# Mutations in a minibinder against a Betaproteobacteria replication protein

The target was a replication protein from Betaproteobacteria.

Target sequence: MKLQDIRTRTAYNPLALPTQKAATRTWLSGMSKDFPLALTLTLKQTIVETTDRGTYKRKLTRIDCERIAKRFTQKLNREVFGKYAAEKGGKSLKYLPVVEGERSNKNLHLHFAIGGLPSHVKFNQFDTLVSQAKLQVESIEAEYKVSLADSGWIEYITKELGTKDTDNVLWTLA

Starting minibinder sequence: QPTKKEVKKAARKLIKELKKQNATALEAILLGQLHAKKYSDSTNQILFFRVVFKYLKEQNRKEQ

Folding the sequences together gives this model.
Amino acid sequence: MKLQDIRTRTAYNPLALPTQKAATRTWLSGMSKDFPLALTLTLKQTIVETTDRGTYKRKLTRIDCERIAKRFTQKLNREVFGKYAAEKGGKSLKYLPVVEGERSNKNLHLHFAIGGLPSHVKFNQFDTLVSQAKLQVESIEAEYKVSLADSGWIEYITKELGTKDTDNVLWTLA
Amino acid sequence: QPTKKEVKKAARKLIKELKKQNATALEAILLGQLHAKKYSDSTNQILFFRVVFKYLKEQNRKEQ
Repeated sequence: MKLQDIRTRTAYNPLALPTQKAATRTWLSGMSKDFPLALTLTLKQTIVETTDRGTYKRKLTRIDCERIAKRFTQKLNREVFGKYAAEKGGKSLKYLPVVEGERSNKNLHLHFAIGGLPSHVKFNQFDTLVSQAKLQVESIEAEYKVSLADSGWIEYITKELGTKDTDNVLWTLA
Repeated sequence: QPTKKEVKKAARKLIKELKKQNATALEAILLGQLHAKKYSDSTNQILFFRVVFKYLKEQNRKEQ
């Protein structure tokens, strides 16, 4: 299908166009079988910054959430695959990370749909590896939840995507 | 089975066409997802779309 075919369809029925949100949620929800693990991380809502003049607090932003998510996925990959395989060998779990809370005026938090777990790692072992990984990342709070994802998990974690902005999905980490 | 290089190359080819035609962000999402769906593997679909995402983000900024 070419761009012109899409433009023809758009001109024909402009009111039936999906939003960027709807198109993205439908597409990602089709991948649910590849992401059998659900994870929610709670985050400290302030960042403490130290300068030569003192310590200052600022509000957690979406950019901070991406940095935190990146560090967390790096640490989790190390816990699952070992330091060499993760850092030098490029071994990684599959991640679909989403930032939520901004559009609902709630605390910013991270949801993950996770797949690619090696068959020898059981669910209770995975929970322990998550706990170990999160302890190595600043700004992640003690409370977290690991569960088996049902078919609606990806639809749930993408409920706050913008109608014209899918930046809540951390595409660079996916 | 395509390699990661082949997936990225295909996505960059689509980006060239999107830029040439000044595609909107919605057009880029729809066409990008349609092309990504040609891969049976969700990893390759996401990889394809990640490459398109930079274009999408820039077009969203311009359309504001």

All structures and binding effects described here were predicted by computation, not measured.

## S42->L

Binder residue S42, in helix 3, lay against target M31 and D34 and formed a hydrogen bond with D34. Leucine in its place made the design far less likely to bind, by the model. L42 additionally reached target F35 and K94 but could not supply the hydrogen bond, and binder Q45 lost its contacts with target W27 and M31. The larger, nonpolar side chain may have both removed a polar anchor and displaced its neighbour.

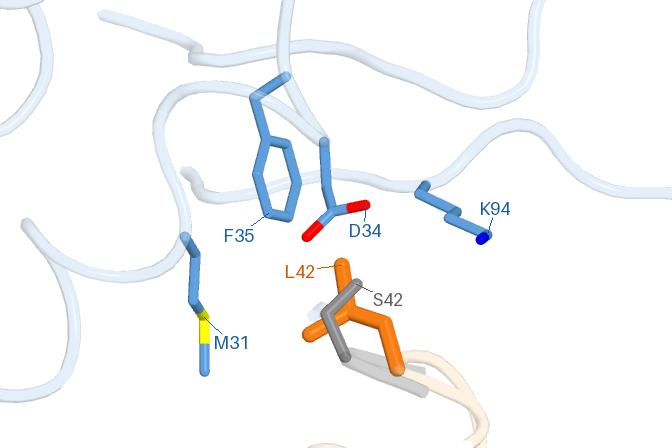
S42->L with target M31, D34, F35 and K94, showing the old side chain in gray, the new one in orange and target residues in blue. In every panel, a dashed line is a polar contact in that particular model; a bond that most other predictions lack is treated as absent in the text.

## L31->M

In binder helix 2, L31 rested on target K2, L3 and I6. The methionine mutant was predicted to be about as likely to bind as its parent, the starting design, and was not kept. The new side chain met the same residues, suggesting that either hydrophobic shape suited this patch.

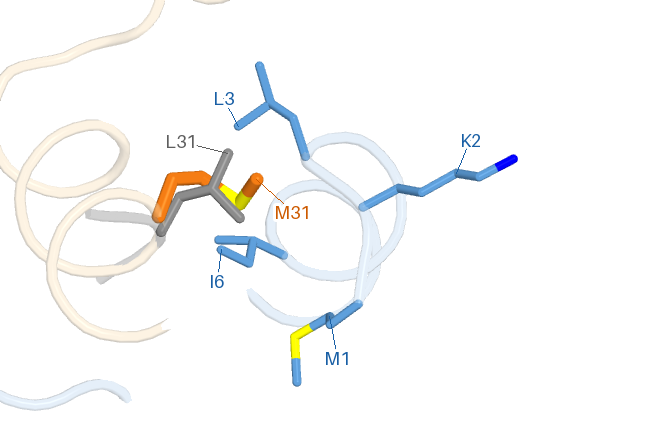
L31->M beside target M1, K2, L3 and I6.

## E27->F

E27, also in binder helix 2, touched target L3 and formed a salt bridge with R7. Phenylalanine left the modelled likelihood of binding essentially unchanged, and the parent stood. F27 found no stable partner, and the backbone hydrogen bond between binder Q21 and target R7 disappeared. These interactions apparently contributed little.

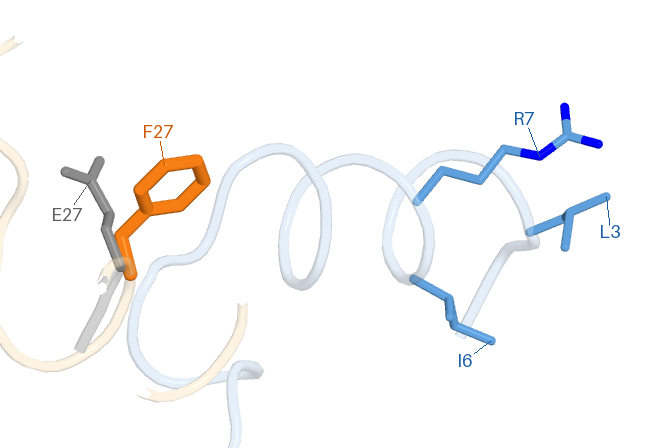
E27->F near target L3, I6 and R7.

## L56->M

Binder L56, in helix 3, only grazed target Q20 and T166. By the model, methionine made binding neither more nor less likely, so leucine stayed. M56 was equally peripheral, which probably explained the tolerance.

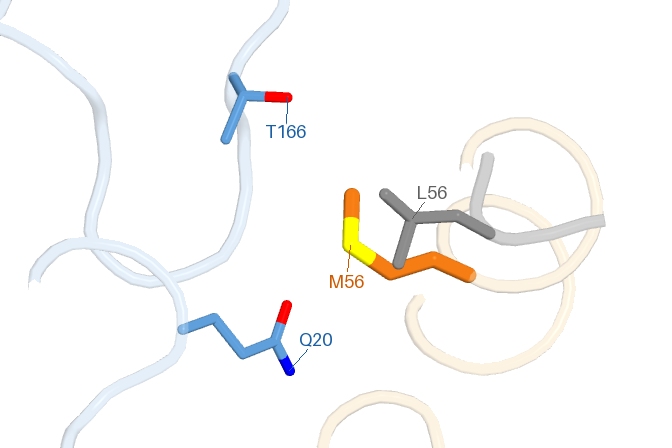
L56->M with target Q20 and T166.

## R50->E

From binder helix 3, R50 lay against target W171 and T172 and hydrogen-bonded to the backbone of W171, T172 and A174. The glutamate mutant was less likely to bind in the model and was set aside. E50 preserved the packing but not the hydrogen bonds. Arginine can donate to backbone carbonyl oxygens whereas a carboxylate cannot, a plausible source of the loss.

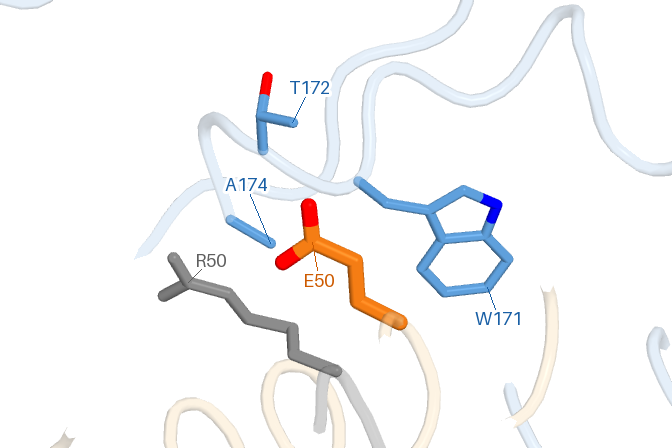
R50->E with target W171, T172 and A174.

## I46->L

I46, in binder helix 3, contacted target M31 and A174. The model judged the leucine mutant more likely to bind, and it became the parent. L46 had the same partners, while binder S42 gained a hydrogen bond to target K94. Moving the side-chain branch away from the backbone may have let the helix settle more comfortably on this hydrophobic surface.

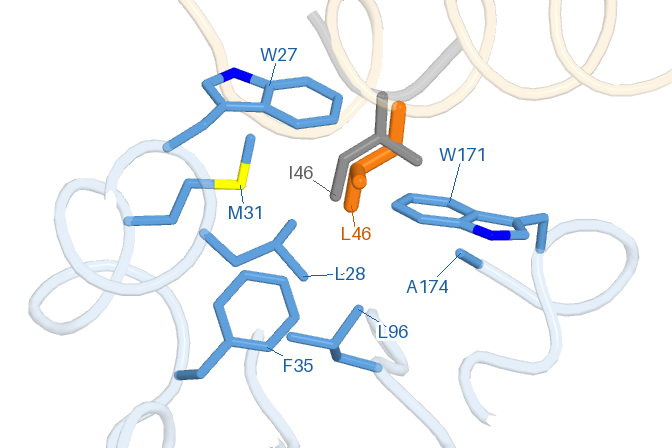
I46->L among target W27, L28, M31, F35, L96, W171 and A174.

## R50->F

In the new parent, binder R50 touched target W171 and T172 and hydrogen-bonded to the T172 backbone. Predicted binding became less likely with phenylalanine, which was not retained. F50 touched the same residues without the bond, and hydrogen bonds from binder S42 to target K94 and binder N60 to target Q20 also vanished. Aromatic packing seemed a poor substitute for arginine's polar tip.

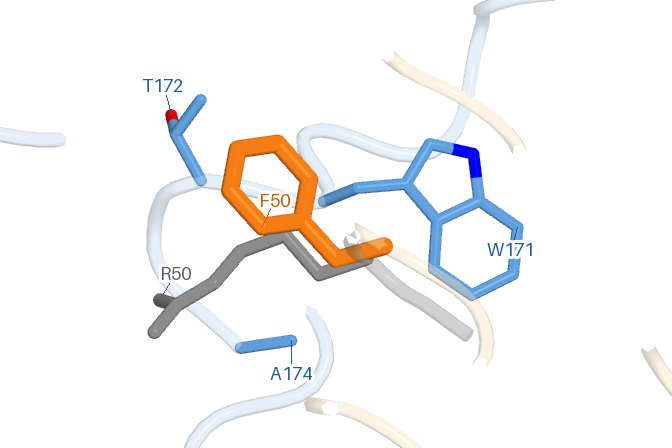
R50->F beside target W171, T172 and A174.

## Q33->L

Q33, in binder helix 2, leaned on target W27. With leucine there, the design was about as likely to bind as the parent, by the model, and was not adopted. L33 added target A23, binder L46 reached target W27, and binder T43 hydrogen-bonded to target K94. The extra contacts thus brought no clear predicted benefit.

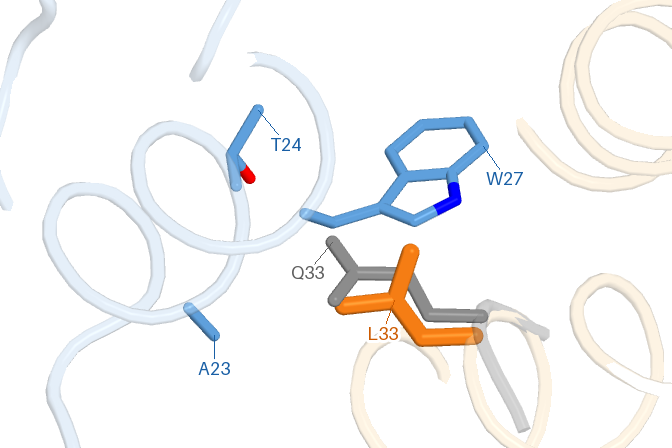
Q33->L with target A23, T24 and W27.

## S42->R

Binder S42 now hydrogen-bonded to target D34 and K94 while touching M31. Arginine lowered the computed likelihood of binding, so serine remained. R42 formed a salt bridge with target D34 and a hydrogen bond to the G30 backbone, yet binder Q45 again lost target W27 and M31. Since leucine had caused the same disruption, the site probably favored a small residue.

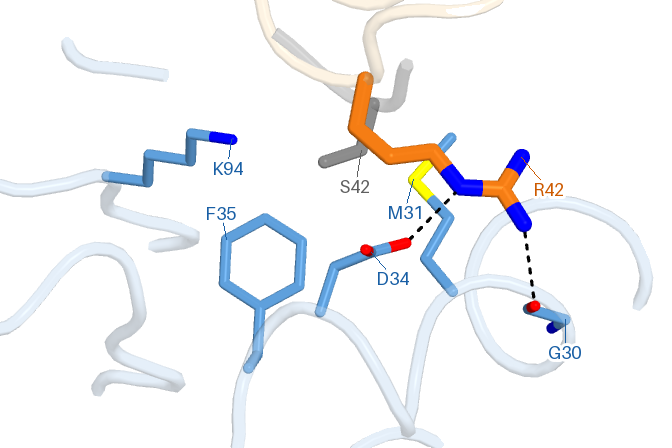
S42->R among target G30, M31, D34, F35 and K94.

## R50->M

Methionine replaced binder R50, which engaged target W171 and T172. This mutant was much less likely to bind, according to the model, and was discarded. M50 retained only target W171, while binder K37 and Q45 lost interactions with target W27. A long, flexible side chain without a charge or hydrogen-bond donor appeared insufficient.

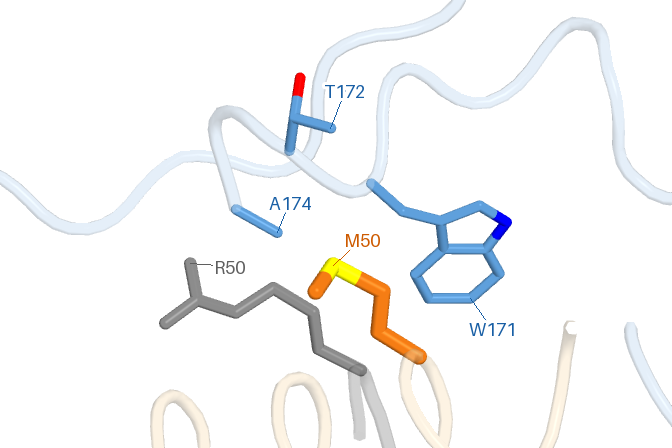
R50->M near target W171, T172 and A174.

## R50->K

Binder R50, with its hydrogen bond to the target T172 backbone, was next changed to lysine. The model found binding about equally likely, and arginine was kept. K50 lay against target W171 and T172 and hydrogen-bonded to the backbone of A174. A long, positively charged donor could apparently stand in for arginine, even with a different backbone partner.

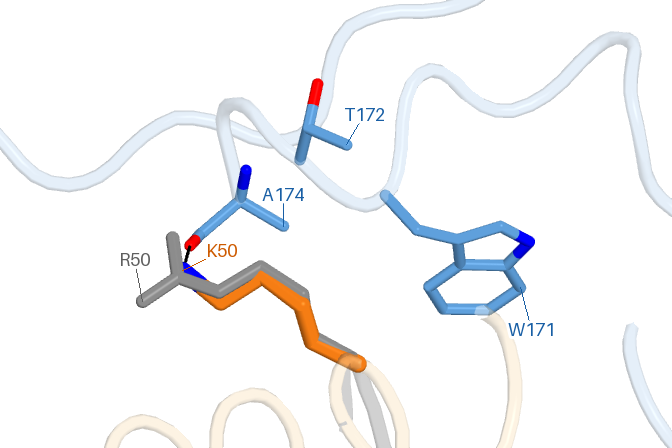
R50->K with target W171, T172 and A174.

## R50->H

Histidine was placed where binder R50 met target W171 and T172. Binding was predicted to be far less likely, leaving the parent in place. H50 maintained the packing but made no backbone hydrogen bond, and binder S42 lost its bond to target K94. Shorter and mostly uncharged at neutral pH, histidine probably lacked the reach and charge shared by arginine and lysine.

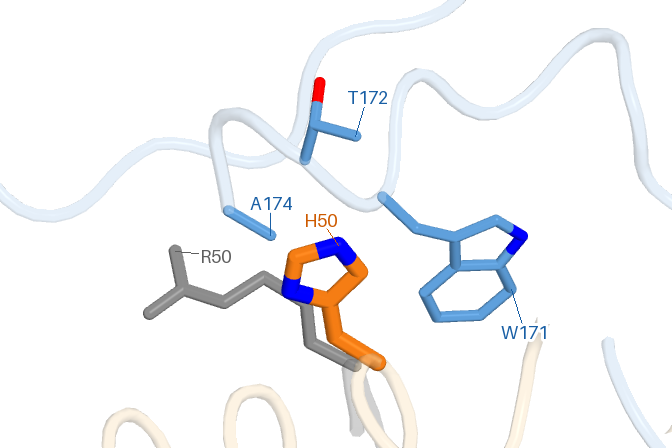
R50->H beside target W171, T172 and A174.

## Q33->I

Binder Q33, still resting on target W27, was mutated to isoleucine. The mutant was more likely to bind, by the model, and was carried forward together with I46->L. I33 touched target A23 and W27, binder L46 reached target W27, and binder T43 hydrogen-bonded to target K94. Leucine had made these same gains, so the contacts did not explain the difference; isoleucine's shape may simply have fitted better.

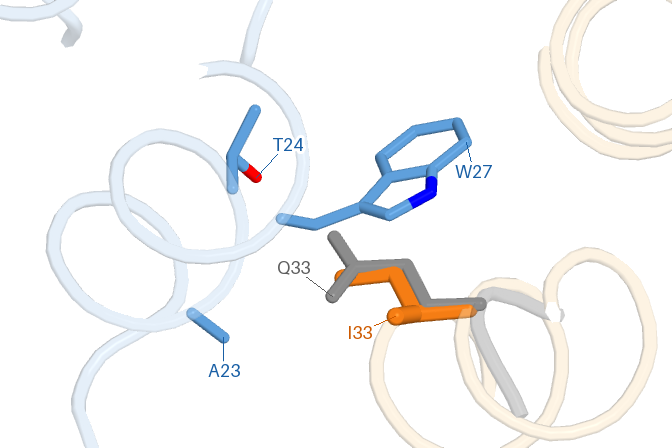
Q33->I beside target A23, T24 and W27.

## I29->V

I29, in binder helix 2, sat against target Q20. Shortening it to valine raised the predicted likelihood of binding, and this mutant became the parent. V29 still touched Q20, and no changed contact accounted for the gain. The smaller side chain may have eased crowding while preserving the branched shape.

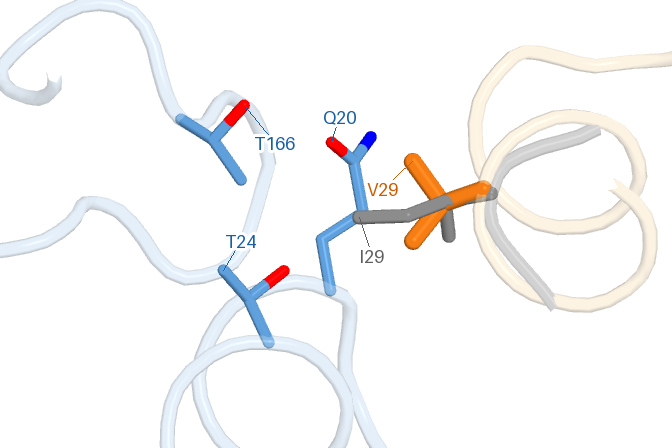
I29->V with target Q20, T24 and T166.

## A25->S

Binder A25, in helix 2, made only glancing contact with target Q20. Serine made no appreciable difference to how likely the model found binding, and alanine stayed. Although binder N22 gained a backbone hydrogen bond with target R7, S25 itself remained at the margin, where its hydroxyl probably had little to offer.

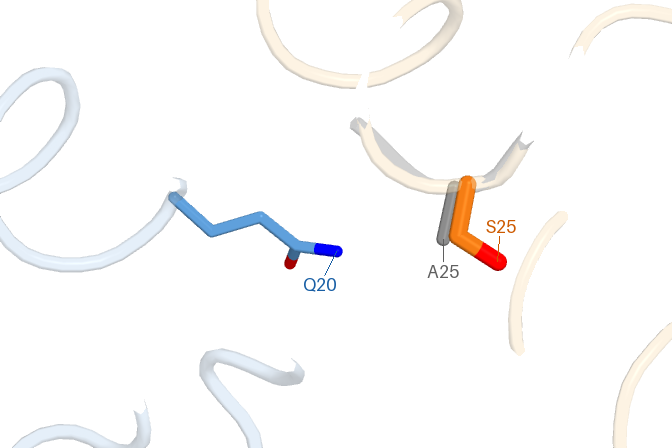
A25->S near target Q20.

## L46->Y

In the parent, binder L46 nestled against target W27, M31 and A174. Tyrosine left the design far less likely to bind, by the model, and was rejected. Y46 contacted target L96 and W171 instead, and binder S42 lost its hydrogen bond to target K94. The ring was probably too large for the space that leucine and isoleucine had occupied.

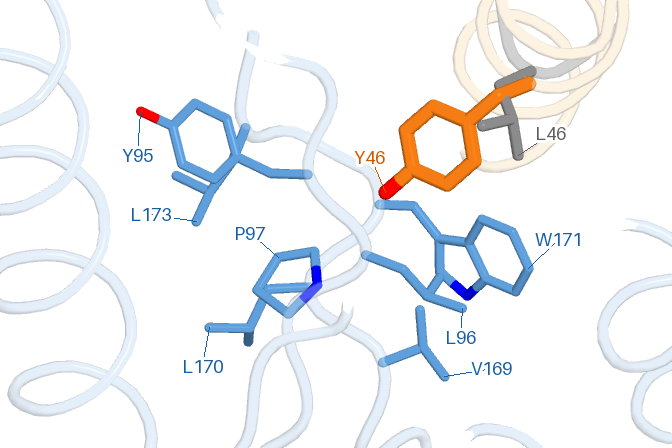
L46->Y among target Y95, L96, P97, V169, L170, W171 and L173.

## I29->V + Q33->I + I46->L

The best design combined I29->V + Q33->I + I46->L and was, by the model, far more likely to bind than the starting minibinder. Its interface was predicted with confidence.

Final sequence: QPTKKEVKKAARKLIKELKKQNATALEAVLLGILHAKKYSDSTNQLLFFRVVFKYLKEQNRKEQ

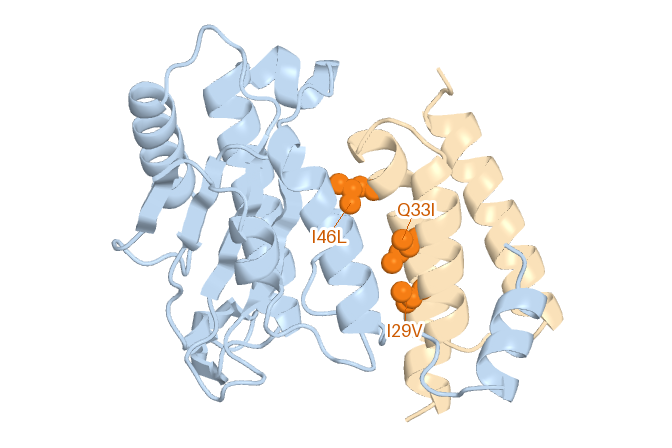
The final complex, with the target in pale blue, the binder in pale orange and the side chains of I29->V + Q33->I + I46->L as orange spheres.

Taken together, the predictions favored a binder that covered target W27, M31 and W171 with closely fitted hydrophobic side chains. Shape mattered: the preferred binder residues were leucine at 46, isoleucine at 33 and, against target Q20, the smaller valine at 29. Binder F49 and F53 also lay against target W171, although neither was varied.

Around this core, the predictions favored a small hydrogen-bonding residue, serine, at binder position 42, facing target D34 and K94 and leaving binder Q45 in contact with target W27. At position 50 they favored arginine or lysine, long and cationic enough to bond with the target backbone around T172 and A174. Binder positions 25, 27, 31 and 56 each tolerated the one substitution tried. The model disfavored larger side chains at 42, a bulky tyrosine at 46, and acidic or uncharged residues at 50.